Q: What surface of the target does the binder cover?

A: The target is a Bacteroidota RNA polymerase sigma-70 factor. An 83-residue minibinder lays two helices across a mostly helical surface, which mixes aromatic, aliphatic and charged side chains from both ends of the target chain. All structures and outcomes here are computed rather than measured, and reflect how a prediction model rates each variant's interface.

Q: The target sequence is: MLISPLEHEAENLILRFRNGDEQAFNQLFTTLYSPLCFFASRLIQNNFAAEEICQDVFFTVWKKRESFTEFKSLKAFIYISARNACMNYLDKENRKAKKMKQVAVEEMDQPHIREMIYAEVLNEIRGEIDRLPEQCAKVIKMLYEEDMKPQHVAEQLNITVSTVYNQKLRGISLLKKRLPAASIDLITVFLLFREF

The starting binder is: SFLEELFEELERYNKILRKRVEEFKKSGDKDEKVLVMILFKLAFQGYEFLIEDVEKMGMKELLEEVKKSREEIKKLKKEVEAR

This is the structural model for those sequences.
């Protein structure tokens, strides 16, 4: 399984995960961790604490693996759990977290609200890619949404491979400044788009 | 530079990873080992991307620091695997 391409459907992944398949857990983790960290960082403005919170959430997910029967329920659980942990973190730091915690708990008990939070994160990231300088956005989308190799991107855009690389770095730098999540990088951006 | 900032983020991530390793060493919890091993995999993916970019940009001093950091994490992973 360590060497198998990930072609299986979400149902197969969850079934394997429930049964203790560590590679299934690794795939879930690598797919969902960075988006969750981005979400948590937006709430608490502390990348270090956001990563700790998200890792604790995934530890809980692993321990409770047998209780998850659907991928969407697992996604909802990690966002609800992270938000609750973020509110507890903020309660220790300031009064504003207490107000948000009360509202968030009531709203997150509804299934459609959980899906809206997830979609909001995706839309924000997509929106920031669209706001990049034109060539940066083109290069980022071709490398990561279309999964093209740098040489192919260079050929299609009639630029050098070195220029592709510089535009990639510039685009990622701008995204990092505009998306203050601790773990946003090239892989994170494409994992978010490819899974959703 | 941007690549130096990425390395600093990886180093902060590794700080958390080292904390998780110490918790596993104390508890012996096999579920903690599973999480820790996944955290190592993510760290090495970060090193792969960072090293590729740093080499392309010709940043020799940073490259040596990044490679030294990777070797330290590699040794830590072997310690966890042995348990």
């Amino acid at each position: 399984m360590l060497i198998s391409p990930l072609e299986h459907e979400a149902e197969n992944l969850i079934l394997r995960f429930r049964n203790g398949d560590e590679q299934a857990f690794n795939q879930l983790f690598t797919t969902l961790y960075s988006p969750l960290c981005f979400f948590a960082s937006r709430l608490i403005q502390n990348n270090f604490a956001a990563e700790e919170i998200c890792q604790d959430v995934f530890f809980t997910v692993w321990k409770k693996r047998e209780s998850f029967t659907e991928f969407k329920s697992l996604k909802a659980f990690i966002y609800i759990s992270a938000r609750n942990a973020c509110m507890n973190y903020l309660d220790k730091e300031n009064r504003k977290a207490k107000k948000m915690k009360q509202v968030a708990v009531e709203e997150m008990d509804q299934p459609h609200i959980r899906e809206m939070i997830y979609a909001e994160v995706l839309n924000e990231i997509r929106g920031e890619i669209d706001r990049l300088p034109e060539q940066c956005a083109k290069v980022i989308k071709m490398l990561y949404e279309e999964d093209m190799k740098p040489q192919h991107v260079a050929e299609q855009l009639n630029i050098t491979v070195s220029t592709v690389y510089n535009q990639k770095l510039r685009g990622i730098s701008l995204l990092k400044k505009r998306l203050p999540a601790a773990s946003i990088d090239l892989i994170t951006v494409f994992l978010l788009f490819r899974e959703f | 530079s941007f690549l130096e900032e990425l390395f600093e983020e990886l180093e902060r991530y590794n700080k958390i990873l080292r904390k998780r390793v110490e918790e596993f060493k104390k508890s012996g919890d096999k579920d903690e080992k599973v999480l820790v091993m996944i955290l190592f995999k993510l760290a090495f993916q970060g090193y792969e991307f960072l090293i590729e970019d740093v080499e392309k940009m010709g940043m020799k001093e940073l490259l040596e620091e990044v490679k030294k950091s990777r070797e330290e994490i590699k040794k830590l992973k072997k310690e966890v695997e042995a348990r």

Binder F49, on the second helix, rests against target L186 and I187. Would you estimate that F to M at position 49 strengthens, weakens or preserves binding?

A: Preserves it, by this estimate. Methionine keeps I187 but loses L186, and binder D53 slips off target Y165. A flexible hydrophobic chain seems an adequate substitute for the ring, but the starting design remains the current lead.

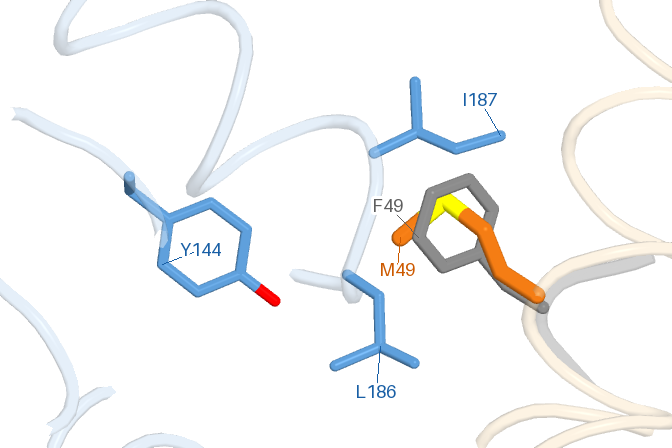
F to M at position 49 beside target Y144, L186 and I187, with the old side chain gray, the new one orange and target residues blue. Each close-up shows one of several predicted models, with close polar atoms joined by dashes; the text follows the consensus of the predictions, so the two can differ.

Q: Binder L35, also on the second helix, only grazes target F29, Q55 and F59. What happens with L to E at position 35?

A: Binding is predicted to deteriorate sharply, so leucine stays. The model cannot place this variant reliably. A likely cause is the cost of burying a negative charge beside aromatic rings.

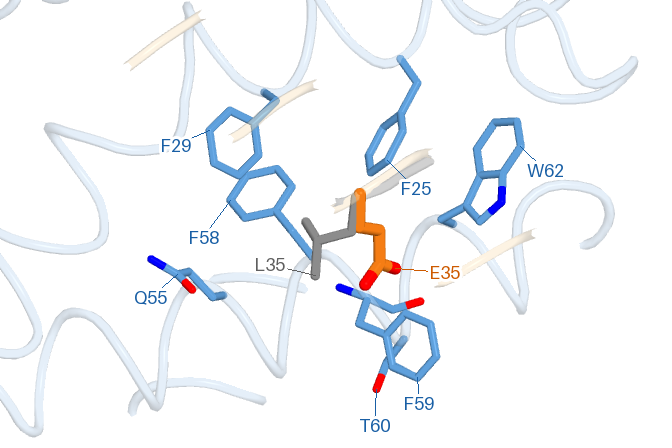
L to E at position 35, laid onto the earlier design's pose, among target F25, F29, Q55, F58, F59 and W62.

Q: On the first helix, binder R20 hydrogen-bonds to target Q55 and the E52 backbone, and forms a salt bridge with D56. Does R to S at position 20 gain or lose affinity?

A: It loses a great deal of predicted affinity and is set aside. No dependable arrangement emerges, presumably because serine is too short to reach those partners and has no charge to offer D56.

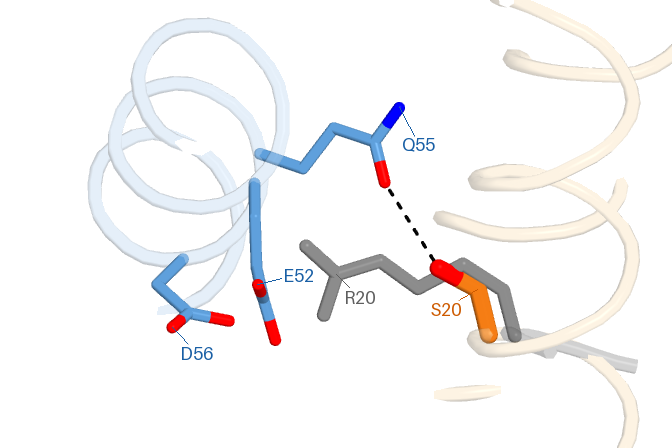
R to S at position 20, with target E52, Q55 and D56.

Q: Binder K56, on the second helix, lies against target Y165. What is your estimate for K to F at position 56?

A: It strengthens binding greatly, by this estimate, and becomes the current lead. Phenylalanine keeps Y165 and adds target V161 and S162. Elsewhere, binder D31 gains a salt bridge to target R65, while binder D53 leaves target L169. The ring probably covers this uncharged patch better than lysine does.

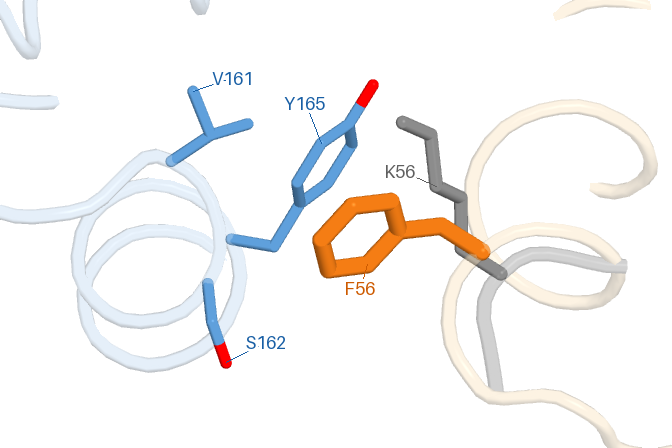
K to F at position 56, with target V161, S162 and Y165.

Q: Binder V34, early in the second helix, nestles against target E22, F25 and W62. What happens with V to H at position 34?

A: Predicted binding deteriorates severely, and valine is kept. The model finds no convincing complex, which suggests that a larger, more polar ring fits poorly against these aromatics.

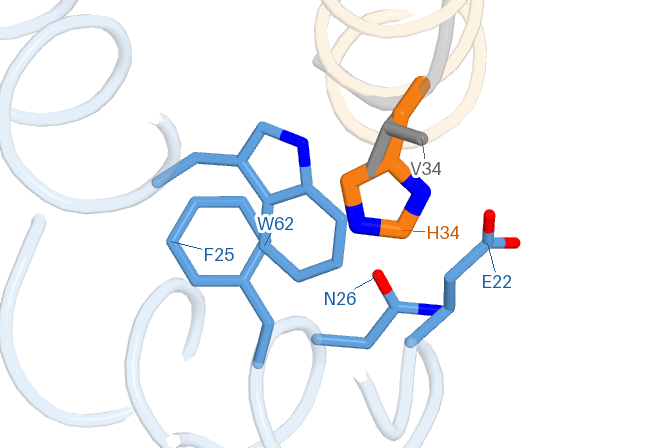
V to H at position 34, with target E22, F25, N26 and W62.

Q: Binder D29 sits in a loop, just brushing target F59. Does D to N at position 29 gain or lose affinity against the current lead?

A: It loses affinity in the prediction, so aspartate stays. Asparagine makes the same marginal contact. Farther away, target L169 gains binder D53 and M57 but loses binder F2, and D53 leaves target Y165. The local contacts do not explain the loss.

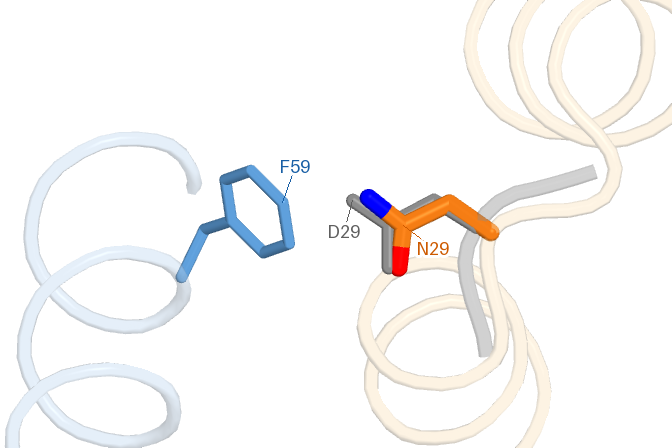
D to N at position 29, with target F59.

Q: Back to binder R20 and its bonds to target E52, Q55 and D56. Would R to E at position 20 strengthen, weaken or preserve binding?

A: Weaken it greatly, by this estimate, leaving the current lead unchanged. There is no trustworthy structure to inspect, but glutamate would bring a negative charge toward two acidic residues, making repulsion plausible.

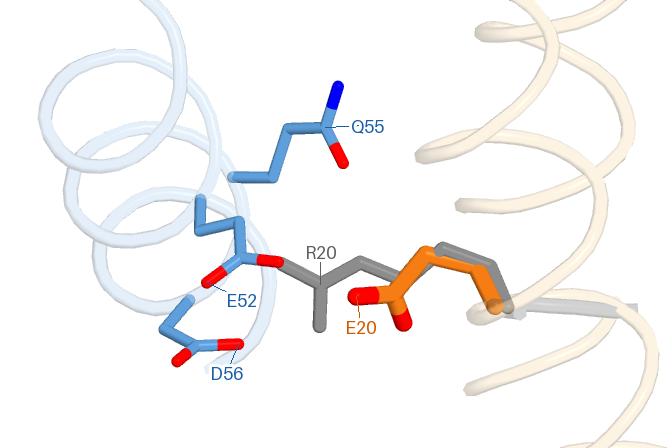
R to E at position 20, with target E52, Q55 and D56.

Q: Binder E32, near the start of the second helix, leans on target F59. What happens with E to L at position 32?

A: Binding is expected to improve, and this mutation joins F56 in the current lead. Leucine touches the same residue, so the benefit likely comes from offering an aromatic ring a nonpolar neighbour in place of a charged one.

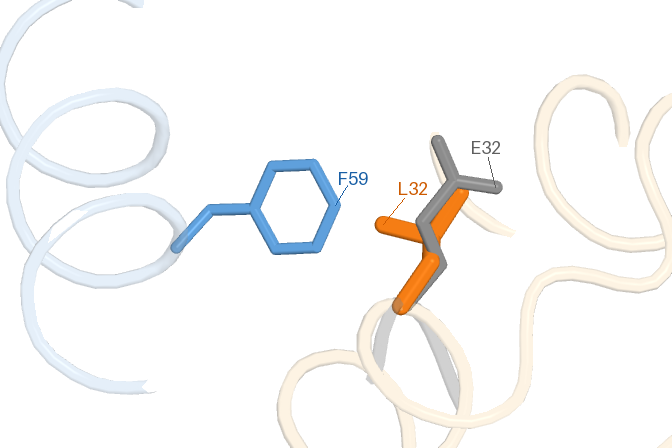
E to L at position 32, with target F59.

Q: Farther along that helix, binder L39 contacts target F29 and Q55. Does L to I at position 39 gain or lose affinity?

A: Neither; predicted affinity is conserved, and leucine stays. Isoleucine keeps Q55 and loses F29, while binder L35 settles against both and binder Y13 meets target E51. Those gains may offset the loss.

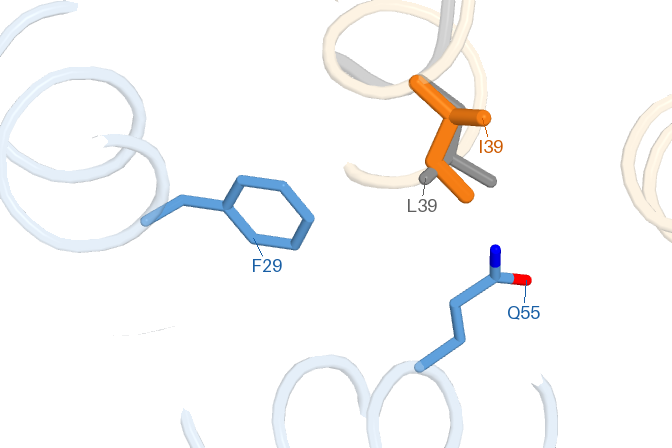
L to I at position 39, with target F29 and Q55.

Q: Binder F2, at the start of the first helix, sits against target I172, S173 and K176. What do you estimate for F to L at position 2?

A: It preserves binding, by this estimate, and is not carried forward. Leucine reaches all those residues as well as target L169, so hydrophobic bulk seems to serve without an aromatic ring.

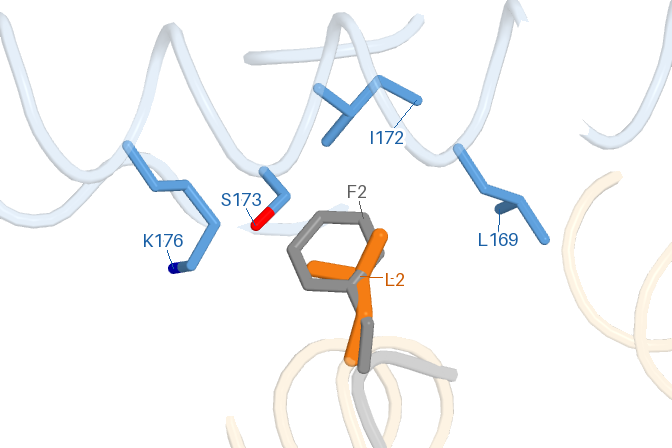
F to L at position 2, with target L169, I172, S173 and K176.

Q: Take binder V34 again, beside target E22, F25 and W62. What happens with V to Y at position 34?

A: Modelled binding deteriorates drastically, so this round leaves the current lead alone. As with histidine, the binder cannot be placed with confidence. Together, the two results suggest a space too tight for a ring.

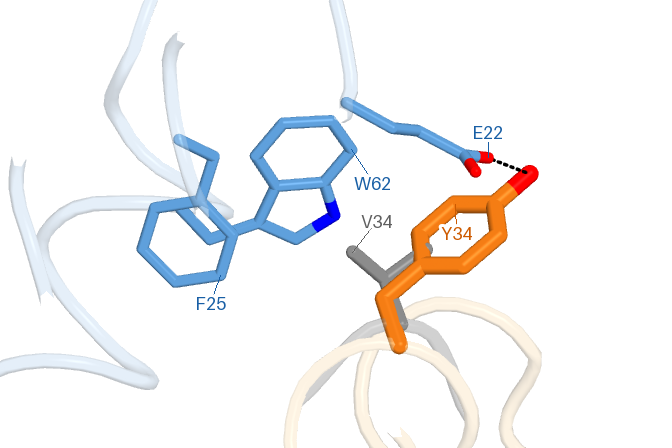
V to Y at position 34, with target E22, F25 and W62.

Q: Binder R20 still engages target E52, Q55 and D56. Does R to H at position 20 gain or lose affinity?

A: It loses heavily in modelled affinity, and arginine is retained. Histidine touches and hydrogen-bonds to Q55, but the bonds to E52 and D56 vanish, and binder F2 loses target K176. Given serine and glutamate too, this site appears to need both arginine's reach and its positive charge.

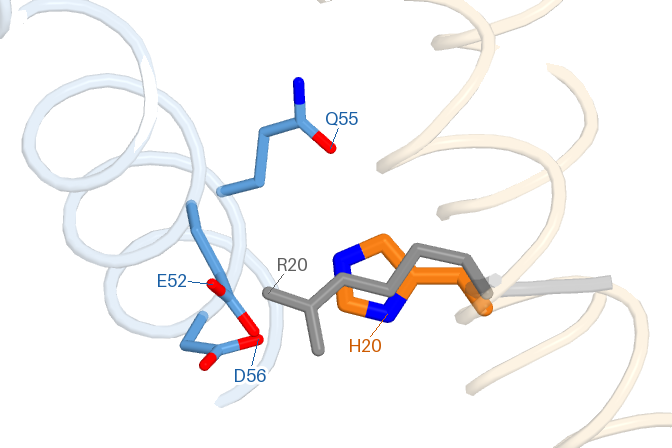
R to H at position 20, with target E52, Q55 and D56.

Q: Binder Y13, on the first helix, makes only glancing contact with target Y33, E51 and Q55. Would Y to K at position 13 strengthen, weaken or preserve binding?

A: Strengthen it, by this estimate, and K13 enters the current lead. Lysine lies against target E51 and D185, forming salt bridges with both. Binder L6, E9 and L35 also gain contact with target I184, S183 and Q55, respectively. The positive charge probably helps by linking acidic residues from distant parts of the target chain.

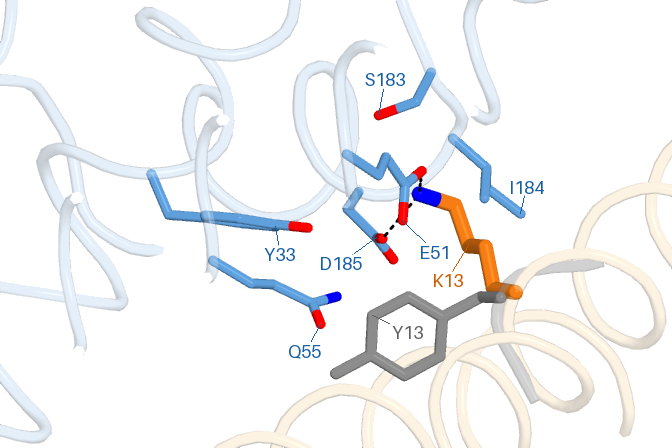
Y to K at position 13, with target Y33, E51, Q55, S183, I184 and D185.

Q: Next door, binder R12 skims target F48. What happens with R to Q at position 12?

A: Binding is predicted to stay level, so arginine remains. Glutamine sits more fully against F48, but binder I16 loses target E51 and binder D53 loses its packing against target K168. The changes may cancel out.

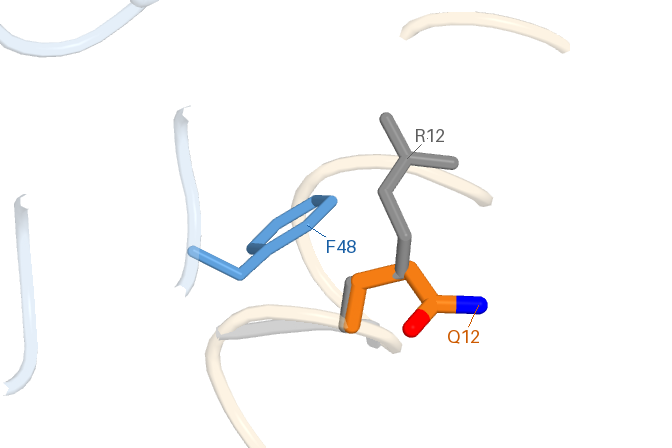
R to Q at position 12, with target F48.

Q: Binder I38, within the second helix, presses against target F25, N26 and F29. Does I to P at position 38 gain or lose affinity?

A: Neither; computed affinity is conserved, and isoleucine stays. Proline keeps the same partners. Binder R20, D31 and L35 gain packing against target Q55, F59 and F58, respectively, while binder I16 loses target E52 and D31 loses its salt bridge to target R65. Proline's nonpolar ring may cover the patch adequately, though its tendency to disrupt helices warrants caution.

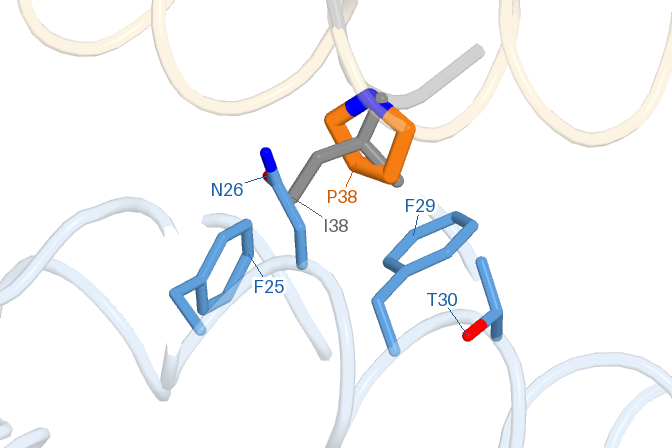
I to P at position 38, with target F25, N26, F29 and T30.

Q: Which design comes out best overall?

A: The one combining K to F at position 56, E to L at position 32 and Y to K at position 13. It is predicted to bind far better than the start, with a confidently modelled interface.

Its sequence is: SFLEELFEELERKNKILRKRVEEFKKSGDKDLKVLVMILFKLAFQGYEFLIEDVEFMGMKELLEEVKKSREEIKKLKKEVEAR

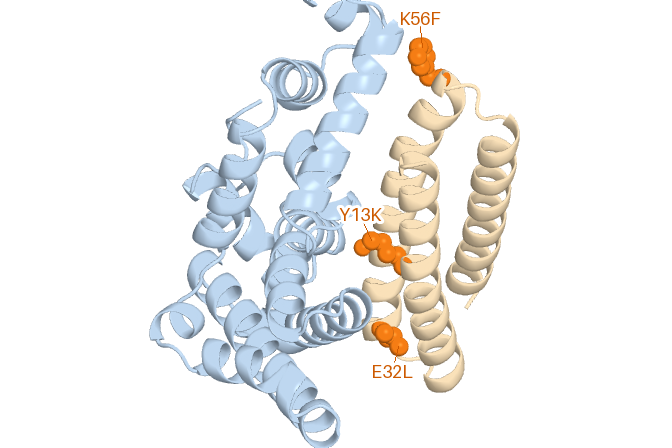
The whole final complex, with the target pale blue, the binder pale orange and side chains that differ from the start as orange spheres.

Q: What does this target want from a binder?

A: On the first helix, the predictions favor long, positive side chains facing acidic ones: binder R20 for target D56, along with Q55 and the E52 backbone, and binder K13 between target E51 and D185.

On the second helix, they favor nonpolar side chains against the target's aromatics. That means a compact V34 by target F25 and W62, L35 by target F29, L32 on target F59, and the ring of F56 against target V161, S162 and Y165. Binder positions 2, 38, 39 and 49 each tolerate the nonpolar alternative tried, and position 12 accepts glutamine, all without clear benefit.

The predictions argue against replacing binder R20 with a shorter or acidic side chain, putting a bulky ring at position 34 or placing an acid at position 35. Less strongly, they also favor keeping aspartate over asparagine in the loop at position 29.